The target is the phosphohistidine phosphatase SixA.

Target sequence: MIQLVLARHAKSDWADEGLADHDRPLNERGRRDAPQVARAVSRRGVRPEVLLSSTALRAATTAEAFAAEFEVEVTQRADLYLADPPQLLAAAREAGADEVMVVAHDPGMSELVSRLADRDVRMVTCAVAIFTWHDGTWDDVDATAPDAFELLTP

Starting antibody Fv, with its heavy and light chains each numbered sequentially: VH: QVQLVQSGAEVKKPGSSVKVSCKASGYTSTGREINWVRQAPGQGLEYLGIIDTELGAINYNEKFKGRVTITADKSTSTAYMELSSLRSEDTAVYYCARLQLYDPVTKTSYAVWGQGTMVTVSS VL: DVVMTQSPLSLPVTLGQPASISCRSSQSLDDDDGSNFLYWFQQRPGQSPRRLIYQVSKRSSGVPDRFSGSGSGTDFTLKISRVEAEDVGVYYCMQRDLAPRTFGQGTKLEIK

Predicted complex (target, then binder):
């Protein structure tokens, strides 16, 4: 079984124009939504073995809410910042586990989810897409249709 | 304020490669992203890609993926764009730009473009 | 790719009169992370582009208040309340909400 859990970071704060994009924090809604969605994912029995996030503050902060629910540590990856679908998939494959969560950014996240779901999927902030290949390996991801797809939103 | 200074004009033959440099100078504690844009003579602007110069994270316009390589050297504050397998339709002015900057003294948002690098591809 | 379509492509204007430039995207630029990243650039003859408007309606430093931007979804507008001689040039909209970032074709503003 391969389970790939793809999340867009929670809603960010635009008030401080003096911050680099990489360092922009979550806003109040984002800080509320991240733990709420993390609990919803956890209630579905989803337990990633590895939790990857972009190094961007908004992604890492969102990932920490999931880490708290899954009792795993966040592994931050610089190559997940501005990542496109091949970069997102490569990071997941390199994790060395069958159940992997990645927290990153649009538009790459929406593009990858749409490609795997074979339809247009718009990842709002803090959306979580869960893909499962029951009898697959990582070679089946992005090569065959998933056996299951779920989308959770705040 | 930040300034972006590009390398000089180049004349190239079809099938060769060109590498354009873009050096940031002036104050830049937050200027992380360099965007690359080109403009063929008499034509509009066309986006090539972007690099985060601190992390080396890159995103390319898919139209150019496989021919465009964007890199950065943090020690010299310089970004590079290399275009390979040149054709006559690659004749253009190539720009680097930081499209979103903040001046903490004036508390204002601004952008900076390089002066442009003319690349001419002819036999 | 998101196609950005500007109208008109050529805009002759009498000095002191208003000007309006439309930019339409092939997909909605609305994003729930707070802001549409729709930019407007001006390119004067022989110069590099400069940013006029960011986030649909915010003016860059040093841009006169006769320039204004508006819009949402797929429809965006740049207005100049009274055209001055230094406004001659080509105006481009650009979106950065969706990859790749894309520009409109440009609108050439000329004085009649």
């Amino acid at each position: 079984m391969i389970q790939l859990v793809l999340a867009r970071h929670a809603k960010s704060d635009w008030a401080d124009e003096g911050l680099a994009d990489h360092d922009r924090p979550l806003n109040e809604r984002g800080r509320r939504d991240a733990p709420q969605v993390a609990r919803a994912v956890s209630r579905r029995g989803v337990r990633p073995e590895v939790l990857l996030s972009s190094t961007a503050l908004r992604a890492a902060t969102t990932a920490e809410a999931f880490a708290a629910e899954f009792e795993v540590e966040v592994t931050q990856r610089a190559d997940l910042y501005l990542a496109d679908p091949p970069q997102l998939l490569a990071a997941a494959r390199e994790a060395g586990a069958d159940e992997v969560m990645v927290v990153a950014h649009d538009p790459g996240m929406s593009e990858l989810v749409s490609r795997l779901a074979d339809r247009d999927v718009r990842m709002v902030t803090c959306a979580v897409a869960i893909f499962t290949w029951h009898d697959g390996t990582w070679d089946d991801v992005d090569a065959t249709a998933p056996d299951a797809f779920e989308l959770l939103t705040p | 304020q930040v300034q972006l200074v590009q390398s000089g004009a180049e004349v190239k033959k079809p099938g060769s490669s060109v590498k354009v440099s873009c050096k940031a100078s002036g104050y830049t504690s937050t200027g992380r992203e360099i965007n690359w844009v080109r403009q063929a003579p008499g034509q509009g602007l066309e986006y090539l890609g972007i690099i985060d110069t601190e992390l080396g994270a890159i995103n390319y316009n898919e139209k150019f993926k496989g021919r465009v390589t964007i890199t950065a050297d943090k020690s010299t504050s310089t970004a590079y764009m290399e275009l390979s397998s040149l054709r006559s339709e690659d004749t253009a002015v190539y720009y680097c730009a930081r499209l979103q900057l903040y001046d903490p003294v004036t508390k204002t948002s601004y952008a900076v473009w390089g002066q442009g690098t003319m690349v001419t591809v002819s036999s | 790719d998101v196609v950005m379509t500007q109208s008109p492509l050529s805009l002759p204007v009498t000095l002191g009169q208003p000007a309006s430039i439309s930019c339409r995207s092939s997909q909605s630029l609305d994003d729930d992370d707070g802001s549409n990243f729709l930019y407007w650039f001006q390119q004067r003859p022989g110069q590099s582009p400069r940013r006029l408007i960011y986030q649909v309606s915010k003016r860059s430093s040093g841009v006169p208040d006769r320039f204004s931007g508006s819009g949402s979804g797929t429809d965006f507008t740049l207005k100049i309340s009274r055209v001055e001689a230094e406004d001659v040039g080509v105006y481009y909209c650009m979106q950065r909400d969706l990859a790749p970032r894309t520009f409109g074709q440009g609108t050439k503003l000329e004085i009649k």

All structures here are predicted, and every outcome is computed from them rather than measured.

Trial 1 changes I to T at position 58 of the heavy chain, in CDR-H2. The modelled interface improves greatly over the starting design, and this variant becomes the running best. Heavy I58 has no consistent contact with the target, and T58 only grazes target L82 and Q87. The gains lie elsewhere: heavy N59 now hydrogen bonds to the backbone of target L82, and heavy T30 rests against target G18 and L19. The smaller, more polar side chain probably helps indirectly, by letting the heavy chain settle into place.

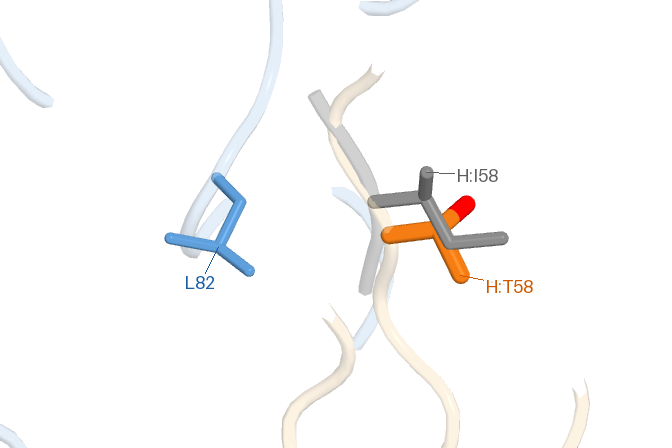
Heavy I to T at position 58 beside target L82, with the old side chain gray, the new one orange and the target blue. Dashes in these pictures mark polar contacts in a single prediction; the text follows the consensus of the predictions, so the two can differ.

Trial 2 combines L to G at position 101 of the heavy chain with L to E at position 98 of the light chain. The pair is predicted to impair binding severely and is dropped. Heavy L101, in CDR-H3, has no stable target contact, and light L98, in CDR-L3, only brushes target P107. The variant cannot be placed with confidence, so its contacts are unknown. A floppier loop or the added charge could be responsible, but this trial cannot separate them.

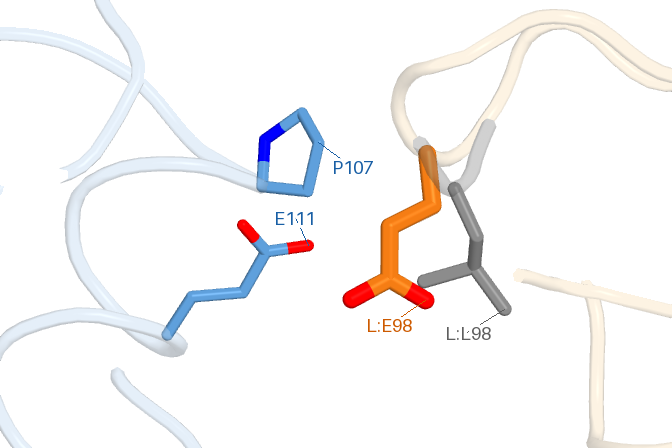
Light L to E at position 98 near target P107 and E111, with the variant overlaid on the earlier design's pose.

Trial 3 substitutes Y to W at position 54, in the light framework. By the model, the variant is much less likely to bind, so tyrosine stays. Light Y54 hydrogen bonds to target E17, whereas W54 merely lies against it, and heavy T30 loses its contact with target L19. The likely cost is the hydroxyl, a good donor to a carboxylate that the bulkier indole does not replace here.

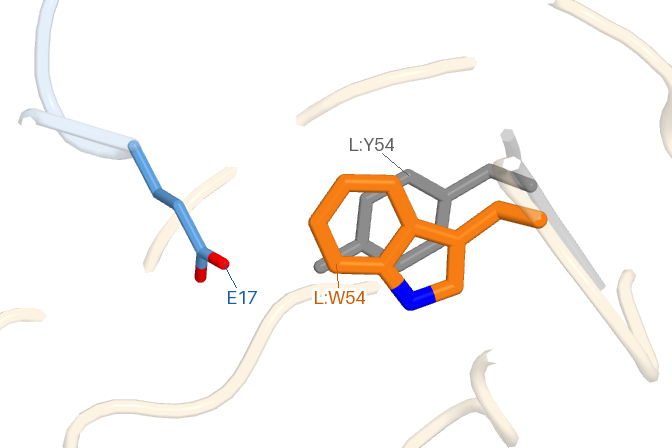
Light Y to W at position 54, next to target E17.

Trial 4, D to M at position 52 of the heavy chain, is predicted to destabilize the complex strongly and is not kept. Heavy D52, in CDR-H2, sits against target Y81. M52 instead meets target P86 and Q87, with the antibody in a different orientation. This suggests that the long, nonpolar side chain does not fit the original arrangement.

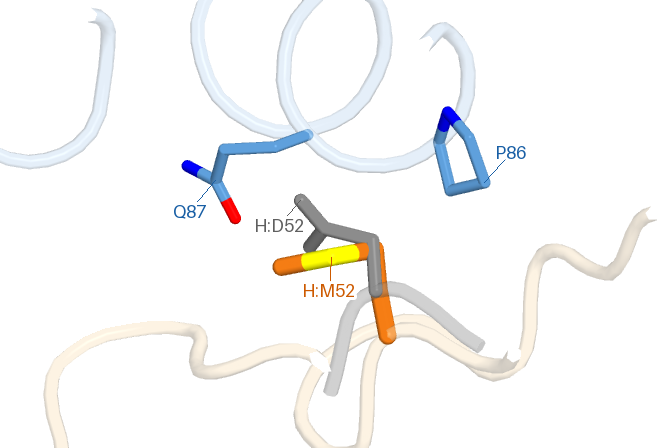
Heavy D to M at position 52 with target P86 and Q87, the old binder overlaid on the new pose.

In trial 5 the substitution is D to E at position 32 of the light chain, in CDR-L1. The modelled interface deteriorates sharply, leaving the running best unchanged. Light D32 hydrogen bonds through its backbone to target K11, nestles against target V124 and T125, and hydrogen bonds to both the backbone and side chain of T125. E32 keeps all of this and adds a salt bridge to target R29, while heavy T30 comes away from target L19. These contacts do not readily explain so large a decline.

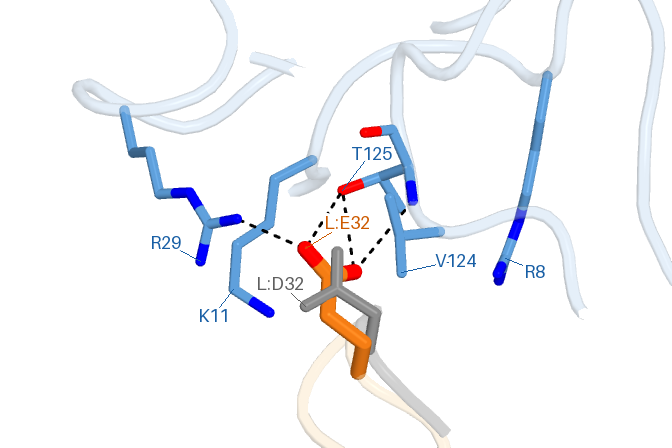
Light D to E at position 32 among target R8, K11, R29, V124 and T125.

Trial 6 changes S to H at position 109 of the heavy chain, in CDR-H3. This is predicted to impair binding greatly, and serine is retained. Heavy S109 makes only glancing contact with target E17, and the histidine variant has no reliable placement. The ring may crowd the loop, though there are no contacts to confirm that.

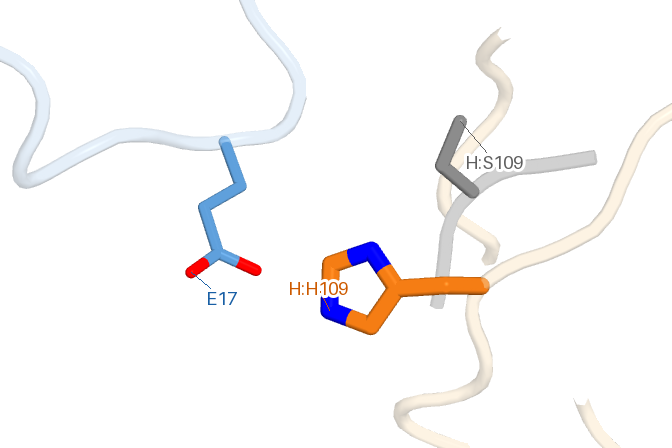
Heavy S to H at position 109, shown with target E17.

Trial 7 takes D to Q at position 32 of the light chain. The model makes this variant far less likely to bind, and it is set aside. Light Q32 only skims target V124 and T125, without the hydrogen bonds that D32 makes to target K11 and T125. Heavy R32 gains a salt bridge to target D23 and heavy A57 meets target Y81, but heavy T30 again loses target L19. Since glutamate also fares poorly, the position appears to need aspartate's short reach, perhaps along with its charge.

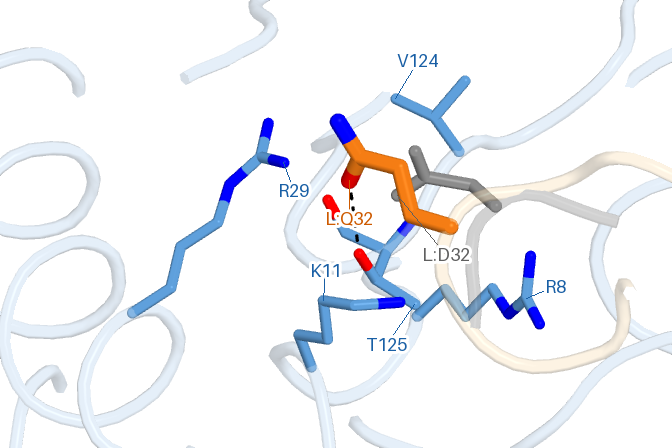
Light D to Q at position 32 among target R8, K11, R29, V124 and T125.

With trial 8, D to T at position 52 of the heavy chain, the modelled interface deteriorates greatly, so aspartate remains. Heavy D52 lies against target Y81, while the threonine variant settles into no dependable pose. Threonine is close to aspartate in size, so bulk alone cannot explain both this result and the methionine one. The carboxylate's charge or shape may matter to CDR-H2.

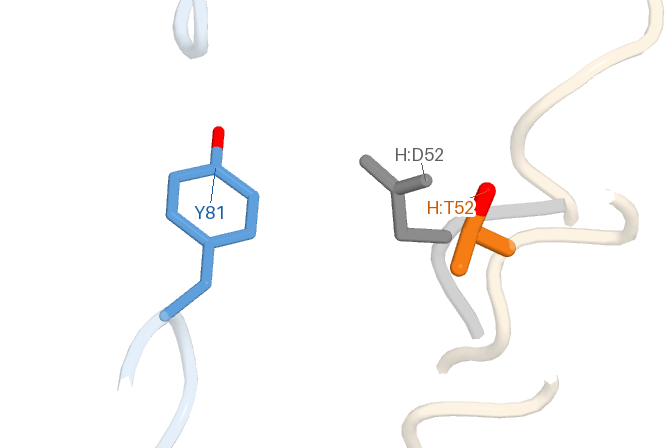
Heavy D to T at position 52 beside target Y81, with the variant overlaid on the earlier design's pose.

Trial 9 substitutes Y to R at position 102 of the heavy chain, in CDR-H3. It is predicted to destabilize the complex severely and is discarded. Heavy Y102 leans on target E17 and G18, and with arginine the antibody's placement becomes uncertain. A positive charge near a glutamate looks attractive, but a flat ring seems better suited to this stretch, where glycine leaves the backbone accessible.

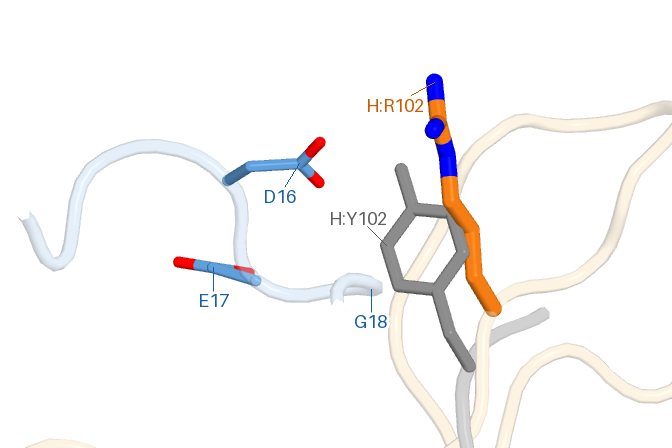
Heavy Y to R at position 102 alongside target D16, E17 and G18.

Trial 10 makes two light chain substitutions, F to R at position 37 and D to Y at position 97. Together they are predicted to improve binding, and both enter the running best. In CDR-L1, R37 lies against target W14 as F37 does, although it brings a like charge near target R24. In CDR-L3, D97 scarcely reaches target P107, whereas Y97 presses against target R122 and hydrogen bonds to it. That contact, or the removal of an acid near target D106, may help, but neither substitution is tested alone.

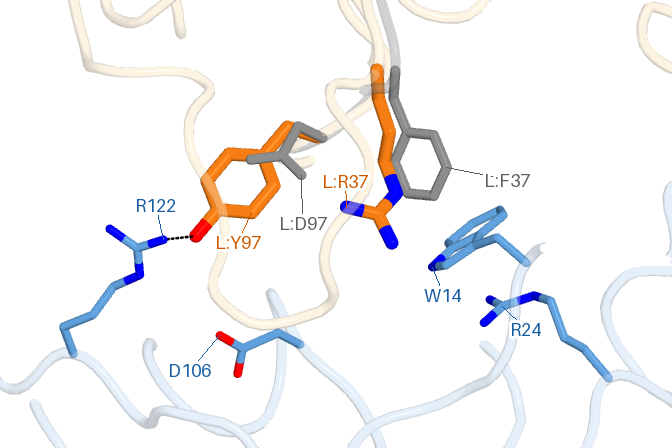
Light F to R at position 37 and D to Y at position 97, with target W14, R24, D106 and R122.

Trial 11 changes A to W at position 99 of the light chain, in CDR-L3. The result is much less likely to bind, by the model, and is not carried forward. Light A99 lightly touches target P107 and E111. W99 retains only a faint contact with E111, and the antibody docks differently, which suggests there is too little room for an indole.

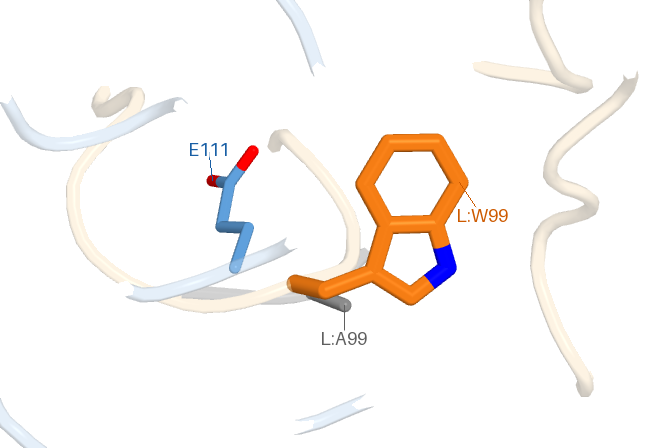
Light A to W at position 99 near target E111, the old binder overlaid on the new pose.

Trial 12, P to R at position 100 of the light chain, is predicted to stabilize the complex greatly and joins the running best. Light P100, in CDR-L3, has no lasting target contact. R100 forms salt bridges with target D84 and E111 and lies along target P107. Heavy N59 also gains a hydrogen bond to target D84, while light Y97 gives up its hydrogen bond to target R122 and settles against target D106 and P107. A long, positive side chain plausibly suits this acidic patch, and removing proline may also let the loop adjust.

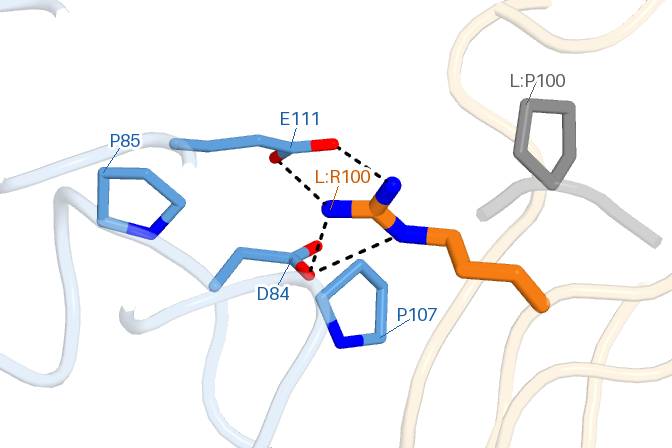
Light P to R at position 100 with target D84, P85, P107 and E111.

Trial 13 tests L to E at position 98 of the light chain on its own. The modelled interface deteriorates, and leucine stays. In the running best, light L98 now nests against target Y81, L82 and H105. E98 exchanges that packing for salt bridges to target R8 and R58 and contact with target D106, including a hydrogen bond to its backbone. The new polar contacts apparently do not repay the lost hydrophobic packing and the cost of stripping water from a carboxylate.

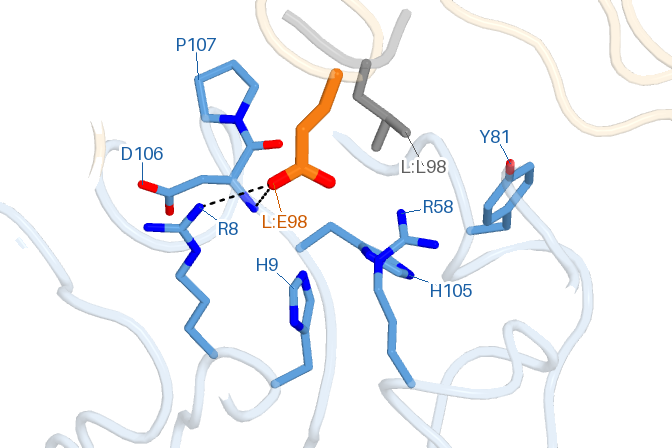
Light L to E at position 98 among target R8, H9, R58, Y81, H105, D106 and P107.

In trial 14 the substitution is Y to T at position 97 of the light chain. Predicted binding is about the same, and the running best keeps tyrosine. Light Y97 hydrogen bonds to target D106 and covers D106 and P107, while T97 just brushes P107. Elsewhere, light S35 gains contact with target W14, and light K58 loses its salt bridge to target E17. The ring seems dispensable in this background, or its loss is offset.

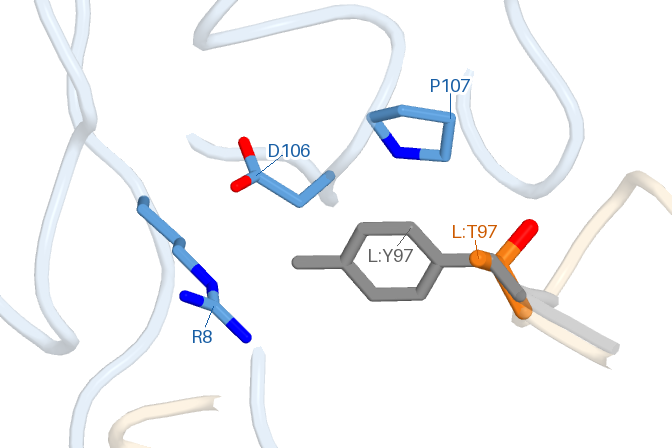
Light Y to T at position 97 near target R8, D106 and P107.

Trial 15 pairs D to T at position 33 with Y to W at position 97, both in the light chain. The combination is predicted to impair binding, and neither is kept. Light D33, in CDR-L1, hydrogen bonds with target S12 and W14, touches target T125 and forms a salt bridge with target R24. T33 only grazes target K11, S12 and W14. Light W97 still covers target D106 and P107 but lacks tyrosine's hydrogen bond, and light D31 no longer sits close to the like charge of target D106. Because position 97 tolerates threonine, the lost D33 network is the likelier cause, though it is not isolated.

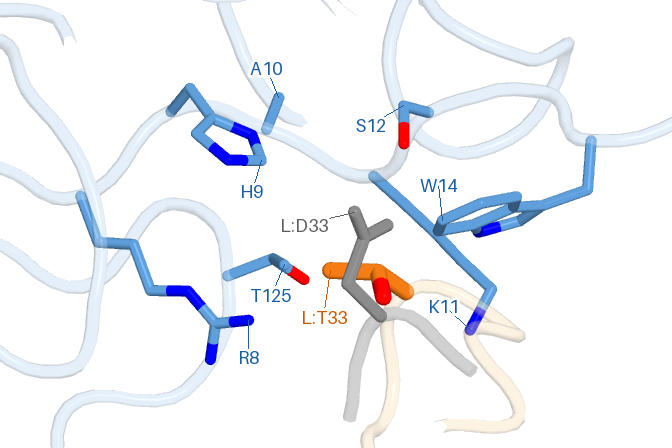
Light D to T at position 33 with target R8, H9, A10, K11, S12, W14 and T125.

Trial 16 changes L to V at position 55 of the heavy chain, in CDR-H2. The modelled interface holds roughly steady, and leucine is retained. Heavy L55 spans target A78 and Y81. The shorter V55 reaches only A78, but heavy A57 picks up contact with target Y81, which may compensate.

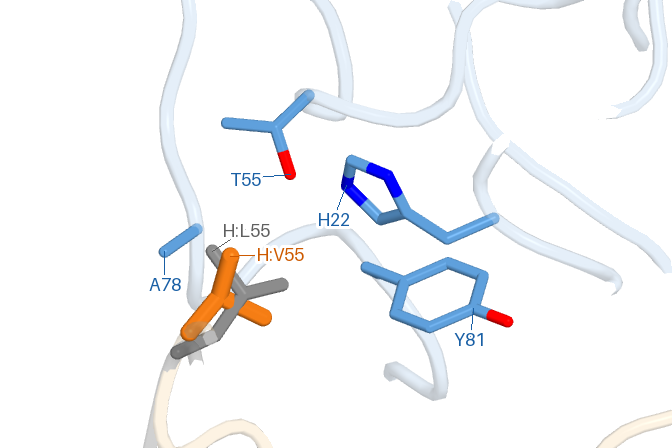
Heavy L to V at position 55 with target H22, T55, A78 and Y81.

The overall best is the trial 12 design, which the model finds far more likely to bind than the start. It carries heavy I to T at position 58, together with light F to R at position 37, D to Y at position 97 and P to R at position 100.

Final sequence: VH: QVQLVQSGAEVKKPGSSVKVSCKASGYTSTGREINWVRQAPGQGLEYLGIIDTELGATNYNEKFKGRVTITADKSTSTAYMELSSLRSEDTAVYYCARLQLYDPVTKTSYAVWGQGTMVTVSS VL: DVVMTQSPLSLPVTLGQPASISCRSSQSLDDDDGSNRLYWFQQRPGQSPRRLIYQVSKRSSGVPDRFSGSGSGTDFTLKISRVEAEDVGVYYCMQRYLARRTFGQGTKLEIK

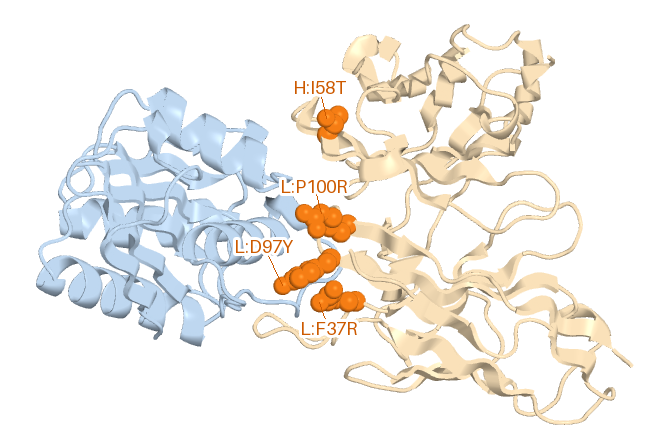
The whole final complex, with the target pale blue, the binder pale orange and the side chains that differ from the start as orange spheres.

Against SixA, the predictions favor a light chain that matches charge patch by patch. That means arginine at light 100 for target D84 and E111, and short aspartates at light 32 and probably 33 for target K11, S12, R24 and T125. They also favor a hydrophobic leucine at light 98 against target Y81, L82 and H105, a small residue at light 99, and tyrosines at light 54 and heavy 102 around target E17. In the heavy chain they prefer aspartate at 52, serine at 109 and threonine at 58, the last accompanied by heavy N59 bonding to target L82 and heavy T30 resting on target G18 and L19. Light 97 and heavy 55 are more forgiving, accepting threonine and valine respectively.

The predictions disfavor added bulk at light 54, light 99 and heavy 109, and even conservative replacement of light D32. A new salt bridge is not enough reason to keep a substitution: it accompanies a modelled gain where the old residue has no target contact, but losses where a well-fitted residue is replaced.